# Mutations in a minibinder directed at Spiroplasma TsaE

A loop phenylalanine marks the site addressed here on Spiroplasma TsaE, a tRNA threonylcarbamoyladenosine biosynthesis protein. The site also takes in a strand, a second loop, and a helix bearing both hydrophobic and acidic side chains. The binder has 86 residues.

Target sequence: MQININSLKDSEKLAQILAQFAGPNQVLLLNGPLAAGKTTITKLLLAALGYNELVTSPTFVIMNQYQCPNELTVNHFDFYRLLDNISPEEAEMYLDAANDCYNIIEWPAPIKQYLPLKWVITEITIEVLSTGRLIDIRTTNPGLLANLEEEFYHA

Starting binder sequence: NLPPMSAGRLEDVTPEQLIELIKIKARQQLKPEIAAEMIREFDAEAERYLAEYRAAGGGPEEEAATKIRLMRAYFRLTRKYLKKQQ

In silico complex, binder last:
């Protein structure tokens, strides 16, 4: 489905809906150019999940981990520095860390082929327009898709 | 000067450099007392992994495997100690 995001309020609404469906063994894939708003969506989503501390700067470890309420562990991956390739051994290392967590993945190309097919996968692709953003959303969660359609198509 | 953390691939650092970068990251993510506890547990594991790495000859394959072991320990201990400080 496609959504127009024209304000911070639209991004907050998207993040709140995503948070309602968040759980372990799930991935949110965020695609888009630099400055498209991937990190803004990540921050808003963590806030909607109840994480109220500051997001730290990226490090060589590619991942930050957050402990949210209700025993939800959230990983924020950024594969920008690994876009050319990763080994199967490195991919297994990251997926072992991702197991039993909610995973927000910016620049997912290096890891995407390794994701378990049984996980709930939501993929967001952001196109920057002259005014606002066009967001393509694909998900294996039909409840999430139905909720997004209700909230964004019944304006 | 430590290597730029934001520029680093695992192949760009030694196991010893990776250990120090992990300790820096632990101190950034955790409250000071909790970070100190994690670092003590991490050090015990890291010393064993380095000893095995050196005993195996310290070649490129052993180095790559050792860095993956160090990262797995970092991810596991970070989850443990983040939950502890809740």

All structures are computed, and every change in binding is a model's estimate rather than a measurement. Each candidate derives from the running best, initially the starting binder.

## p.Leu10Lys/p.Arg72Tyr/p.Arg79Lys

This variant is predicted to bind about as well as the starting binder, which is retained. Tyr72 still rests on target Met93 but lacks arginine's salt bridges to Glu92 and Asp96, and Lys79 loses a hydrogen bond to the target's Ala97 backbone. In a shifted pose, Lys10 bonds to the backbone of target Tyr80 and Arg81, which may compensate.

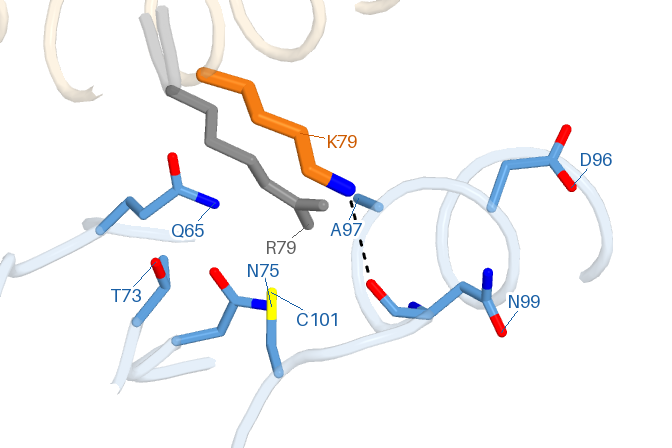
Binder p.Arg79Lys near target Gln65, Ala97 and Asn99, with the old side chain gray, the new one orange and target residues blue. The close-ups each come from a single predicted structure, whose polar contacts are dashed; some don't hold up in repeat predictions, and the text doesn't count them.

## p.Arg72Gln/p.Leu82Met/p.Lys83Arg

The computed verdict on this candidate is impaired binding. Neutral Gln72 forfeits the salt bridges to target Glu92 and Asp96, while Met82 and Arg83 only graze the strand around target Gln67. Any of these losses could contribute.

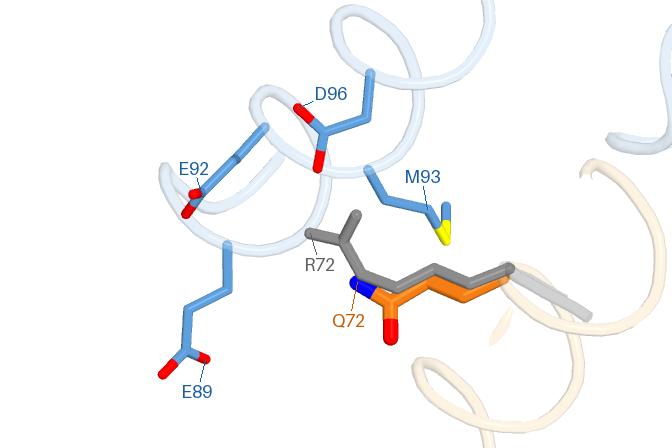
Binder p.Arg72Gln near target Glu92, Met93 and Asp96.

## p.Phe75Val

Introduced into the running best, p.Phe75Val produces a large loss in predicted binding. Phe75, in binder helix 3, lies against target Met63, Met93, Tyr94 and Ala97. Valine reaches only Met63 and Ala97, probably leaving this hydrophobic patch underfilled.

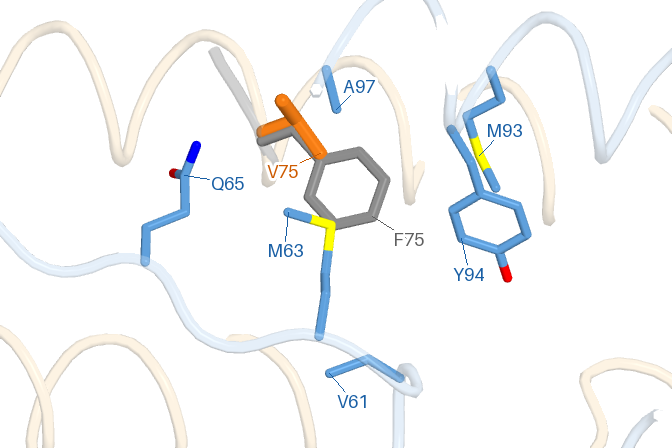
Binder p.Phe75Val near target Met63, Met93, Tyr94 and Ala97.

## p.Met5Ala/p.Thr78Gln/p.Leu82Ile

Modelling places this candidate above the running best, and all three mutations are carried forward. Binder Ile82 extends leucine's contact with target Gln65 to Tyr66 and Gln67, and Gln78 settles against Gln65, which threonine scarcely reaches. Fuller coverage of the strand may outweigh the contacts with target Thr59 and Phe60 that Ala5 gives up, although no mutation is tested alone.

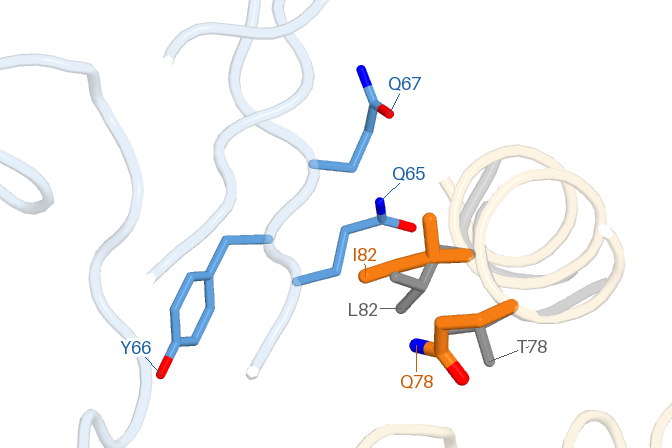
Binder p.Thr78Gln/p.Leu82Ile beside target Gln65, Tyr66 and Gln67.

## p.Ser6Phe/p.Arg79Lys/p.Ile82Ala

These substitutions reduce predicted affinity. Lys79 lacks arginine's hydrogen bonds to the backbone of target Ala97 and Asn99, and the small Ala82 touches only target Gln67. Phe6, in the binder's N-terminal loop, finds no lasting partner.

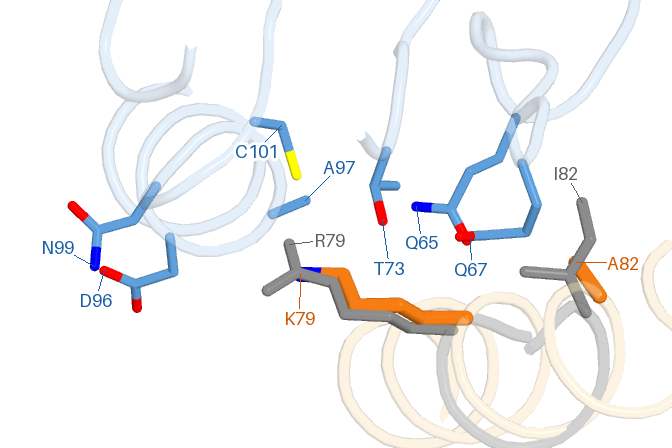
Binder p.Arg79Lys/p.Ile82Ala near target Gln65, Gln67, Ala97 and Asn99.

## p.Lys25Gln

The p.Lys25Gln variant is predicted to bind better and becomes the running best. This helix 1 position keeps its contacts with target Val61 and Asn64 but trades a hydrogen bond to the Phe60 backbone for one to Thr59. An amide, which both donates and accepts hydrogen bonds, may suit these polar neighbours. Binder Leu10 also comes to rest on target Phe60.

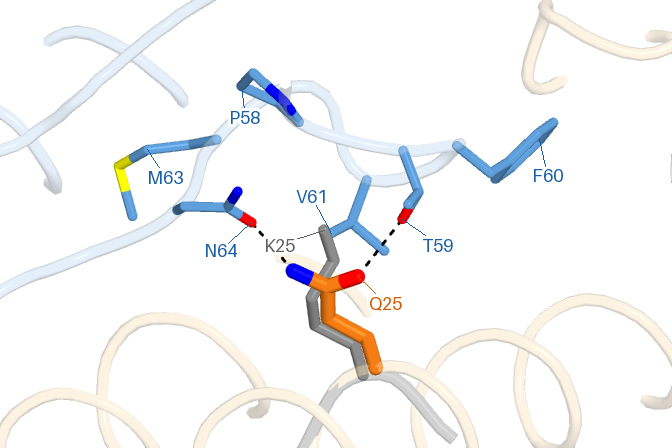
Binder p.Lys25Gln near target Thr59, Val61 and Asn64.

## p.Arg9Asp

For p.Arg9Asp, the computed verdict is severely impaired binding. This binder loop position still touches target Leu82 but loses its salt bridge to Asp84. Placing a negative charge near that acidic residue plausibly adds to the cost.

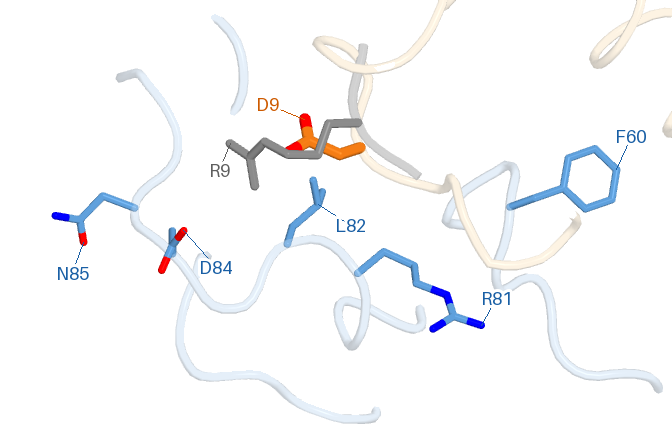
Binder p.Arg9Asp near target Leu82 and Asp84.

## p.Arg72Glu

In the running best, p.Arg72Glu causes a large loss in modelled binding. Arginine pairs with target Glu92 and Asp96 and lies against Met93. Glutamate gives up these contacts and sits close to Asp96, probably turning attraction into repulsion.

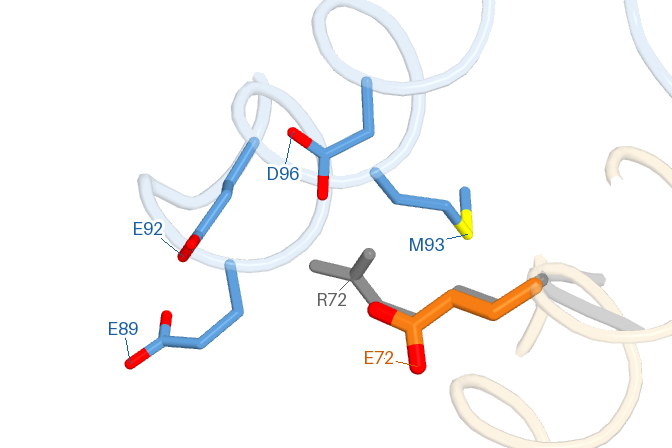
Binder p.Arg72Glu near target Glu92, Met93 and Asp96.

## p.Arg79Gln

Prediction places p.Arg79Gln below the running best. Arg79 engages target Gln65 and the Asn99 backbone, whereas glutamine merely brushes Gln65 and Cys101. It appears too short to span the same gap.

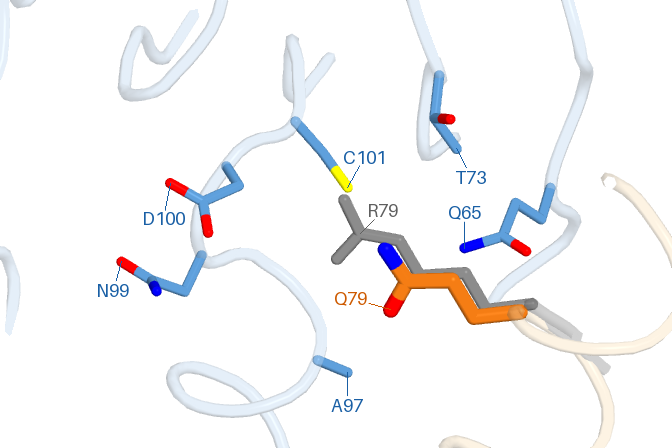
Binder p.Arg79Gln near target Gln65, Asn99 and Cys101.

## p.Arg9Val

The p.Arg9Val substitution reduces expected affinity. Valine retains neither the salt bridge to target Asp84 nor the packing against target Leu82. Binder Leu10, Val13 and Leu18 also leave target Phe60, suggesting that Arg9 helps position the surrounding segment.

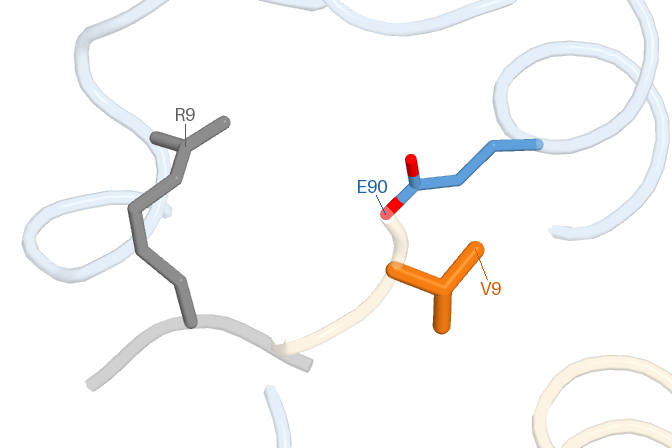
Binder p.Arg9Val near target Glu90, with the old binder laid onto the new pose.

## p.Gly8Phe

The p.Gly8Phe variant is predicted to bind worse. The new ring lies against target Phe60, which glycine hardly touches, but binder Leu10, Val13 and Leu18 lose their hold on that residue. The added bulk seems to displace existing packing.

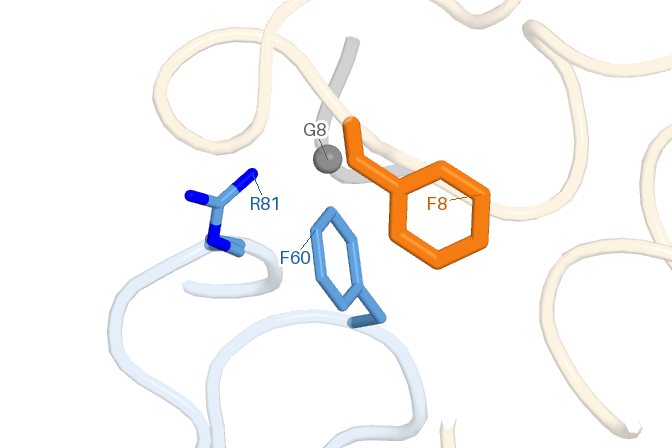
Binder p.Gly8Phe near target Phe60 and Arg81.

## p.Leu10Ala/p.Gln25Ile/p.Arg79Glu

The computed verdict here is greatly impaired binding. The replaced residues contact target Phe60 (from Leu10), Thr59, Val61 and Asn64 (from Gln25), and Gln65 and Asn99 (from Arg79). The candidate cannot be placed reliably on the target, so no new contacts are available to explain the result.

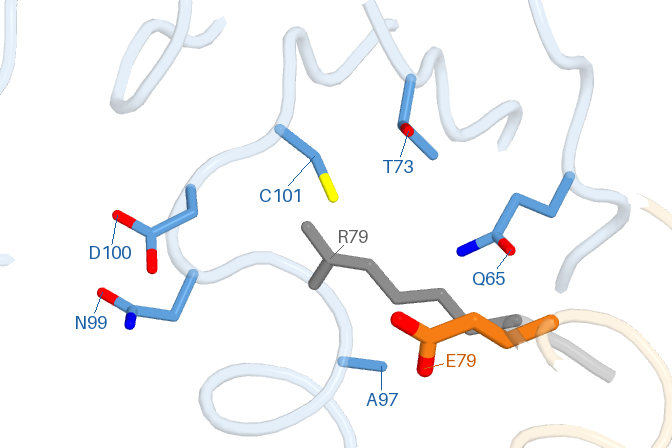
Binder p.Arg79Glu with target Gln65, Asn99 and Asp100.

## p.Gln25Lys/p.Gln78Thr/p.Ile82Leu

Introduced together, these reversions to the starting residues produce a loss in predicted binding. Lys25 lacks the hydrogen bond to target Thr59, and binder Leu82 keeps target Gln65 but not Tyr66 or Gln67. Binder position 78 makes little contact before or after, so the other two are likelier causes.

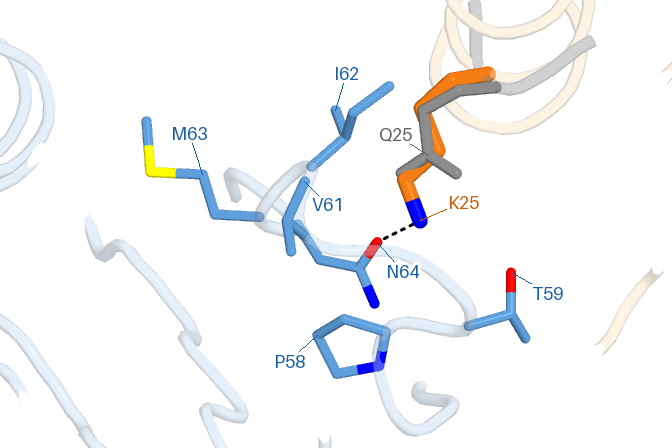
Binder p.Gln25Lys near target Thr59, Ile62 and Asn64.

## p.Gln25Asn/p.Arg79Ile/p.Lys83Val

Modelling ranks this candidate below the running best. The shorter Asn25 misses target Thr59, Ile79 exchanges hydrogen bonds for packing against target Ala97, and Val83 loses an already marginal contact. The pose also shifts, taking binder Ile68 and Met71 off target Met93.

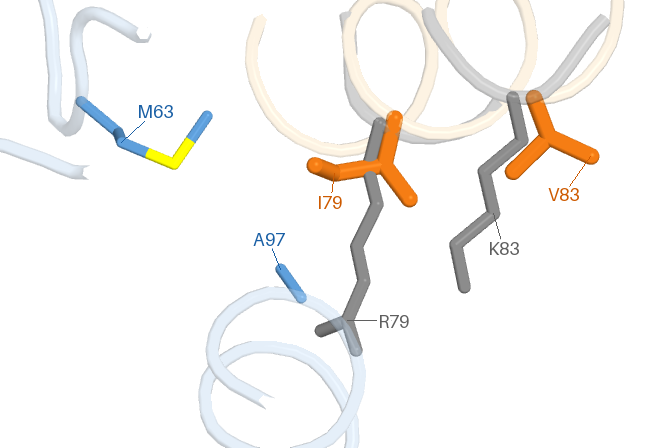
Binder p.Arg79Ile/p.Lys83Val with target Met63 and Ala97, the old binder laid onto the new pose.

## p.Leu18Asp/p.Gln28Asn/p.Ile68Ala

These substitutions sharply reduce predicted affinity. In an altered pose, Asp18 forms a salt bridge with target Arg81 in place of leucine's contact with Phe60. Ala68 loses isoleucine's packing against target Glu89 and Met93, while binder position 28 remains peripheral. The new charge pair apparently cannot repay the lost hydrophobic contact.

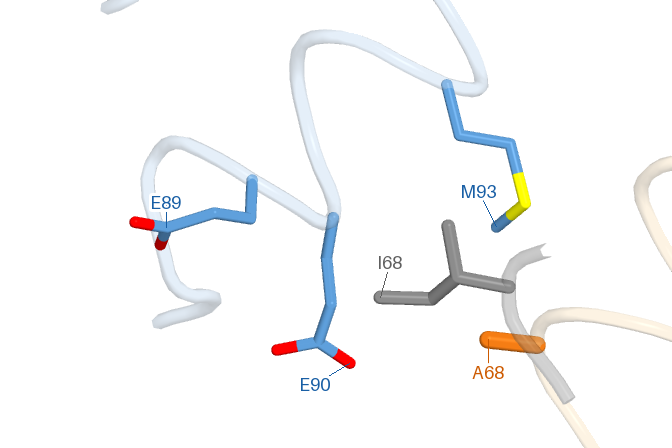
Binder p.Ile68Ala near target Glu89, Glu90 and Met93.

## p.Arg9Ile

The p.Arg9Ile variant is expected to bind worse. Isoleucine cannot pair with target Asp84 and only skims target Leu82, Glu90 and Tyr94. The binder moves, and its Leu10, Val13 and Leu18 part from target Phe60, as they do with valine.

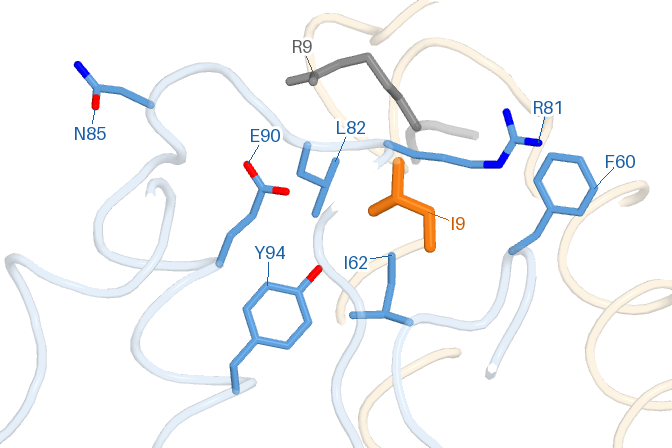
Binder p.Arg9Ile near target Phe60, Leu82, Glu90 and Tyr94.

## p.Gln29Arg

The computed verdict on p.Gln29Arg is improved binding, and the mutation is kept. Like glutamine, this helix 1 arginine lies against target Asn64 and bonds to the Gln65 backbone, so local contacts do not explain the gain. Elsewhere, binder Gly8 and Arg9 gain hydrogen bonds to target Arg81 and Leu82, while some contacts with target Thr59 and Phe60 lapse.

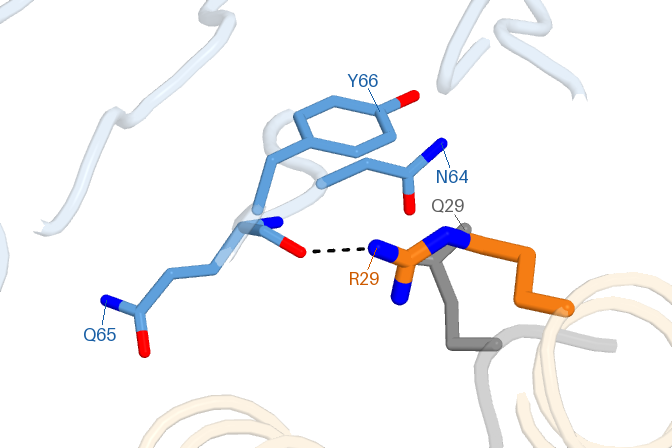
Binder p.Gln29Arg near target Asn64, Gln65 and Tyr66.

## p.Met5Ala/p.Lys25Gln/p.Gln29Arg/p.Thr78Gln/p.Leu82Ile

The best design overall combines these five mutations. Its interface is modelled with confidence, and its predicted binding is far better than that of the starting binder.

Final binder sequence: NLPPASAGRLEDVTPEQLIELIKIQARQRLKPEIAAEMIREFDAEAERYLAEYRAAGGGPEEEAATKIRLMRAYFRLQRKYIKKQQ

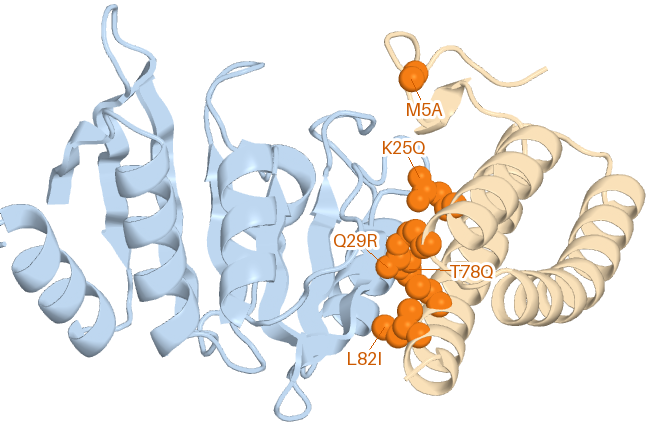
The final complex, with the target pale blue, the binder pale orange and side chains that differ from the start as orange spheres.

The predictions favor a large hydrophobic side chain at binder position 75, where phenylalanine covers the patch around target Met63 and Met93. Beside it, they favor Arg72 facing target Glu92 and Asp96, and Arg79 reaching target Gln65. Tyr72 and Lys79 are tolerated in one combination with Lys10, so these arginines may not be the only solution.

Along the target strand and the loop preceding it, the preferred binder residues are the polar Gln25 and Arg29, each supported by a single mutation, and Gln78 and the branched Ile82, supported only in combination. In the binder's own loop, Arg9 outperforms every replacement tried, although in the final model it engages target Leu82 and Leu83 rather than Asp84. Target Phe60 is covered there by the aliphatic binder residues Val13 and Leu21.

The predictions disfavor acidic residues at binder positions 9 and 72, a small side chain at 75, glutamine at 79, and an aromatic ring at 8 that competes for target Phe60.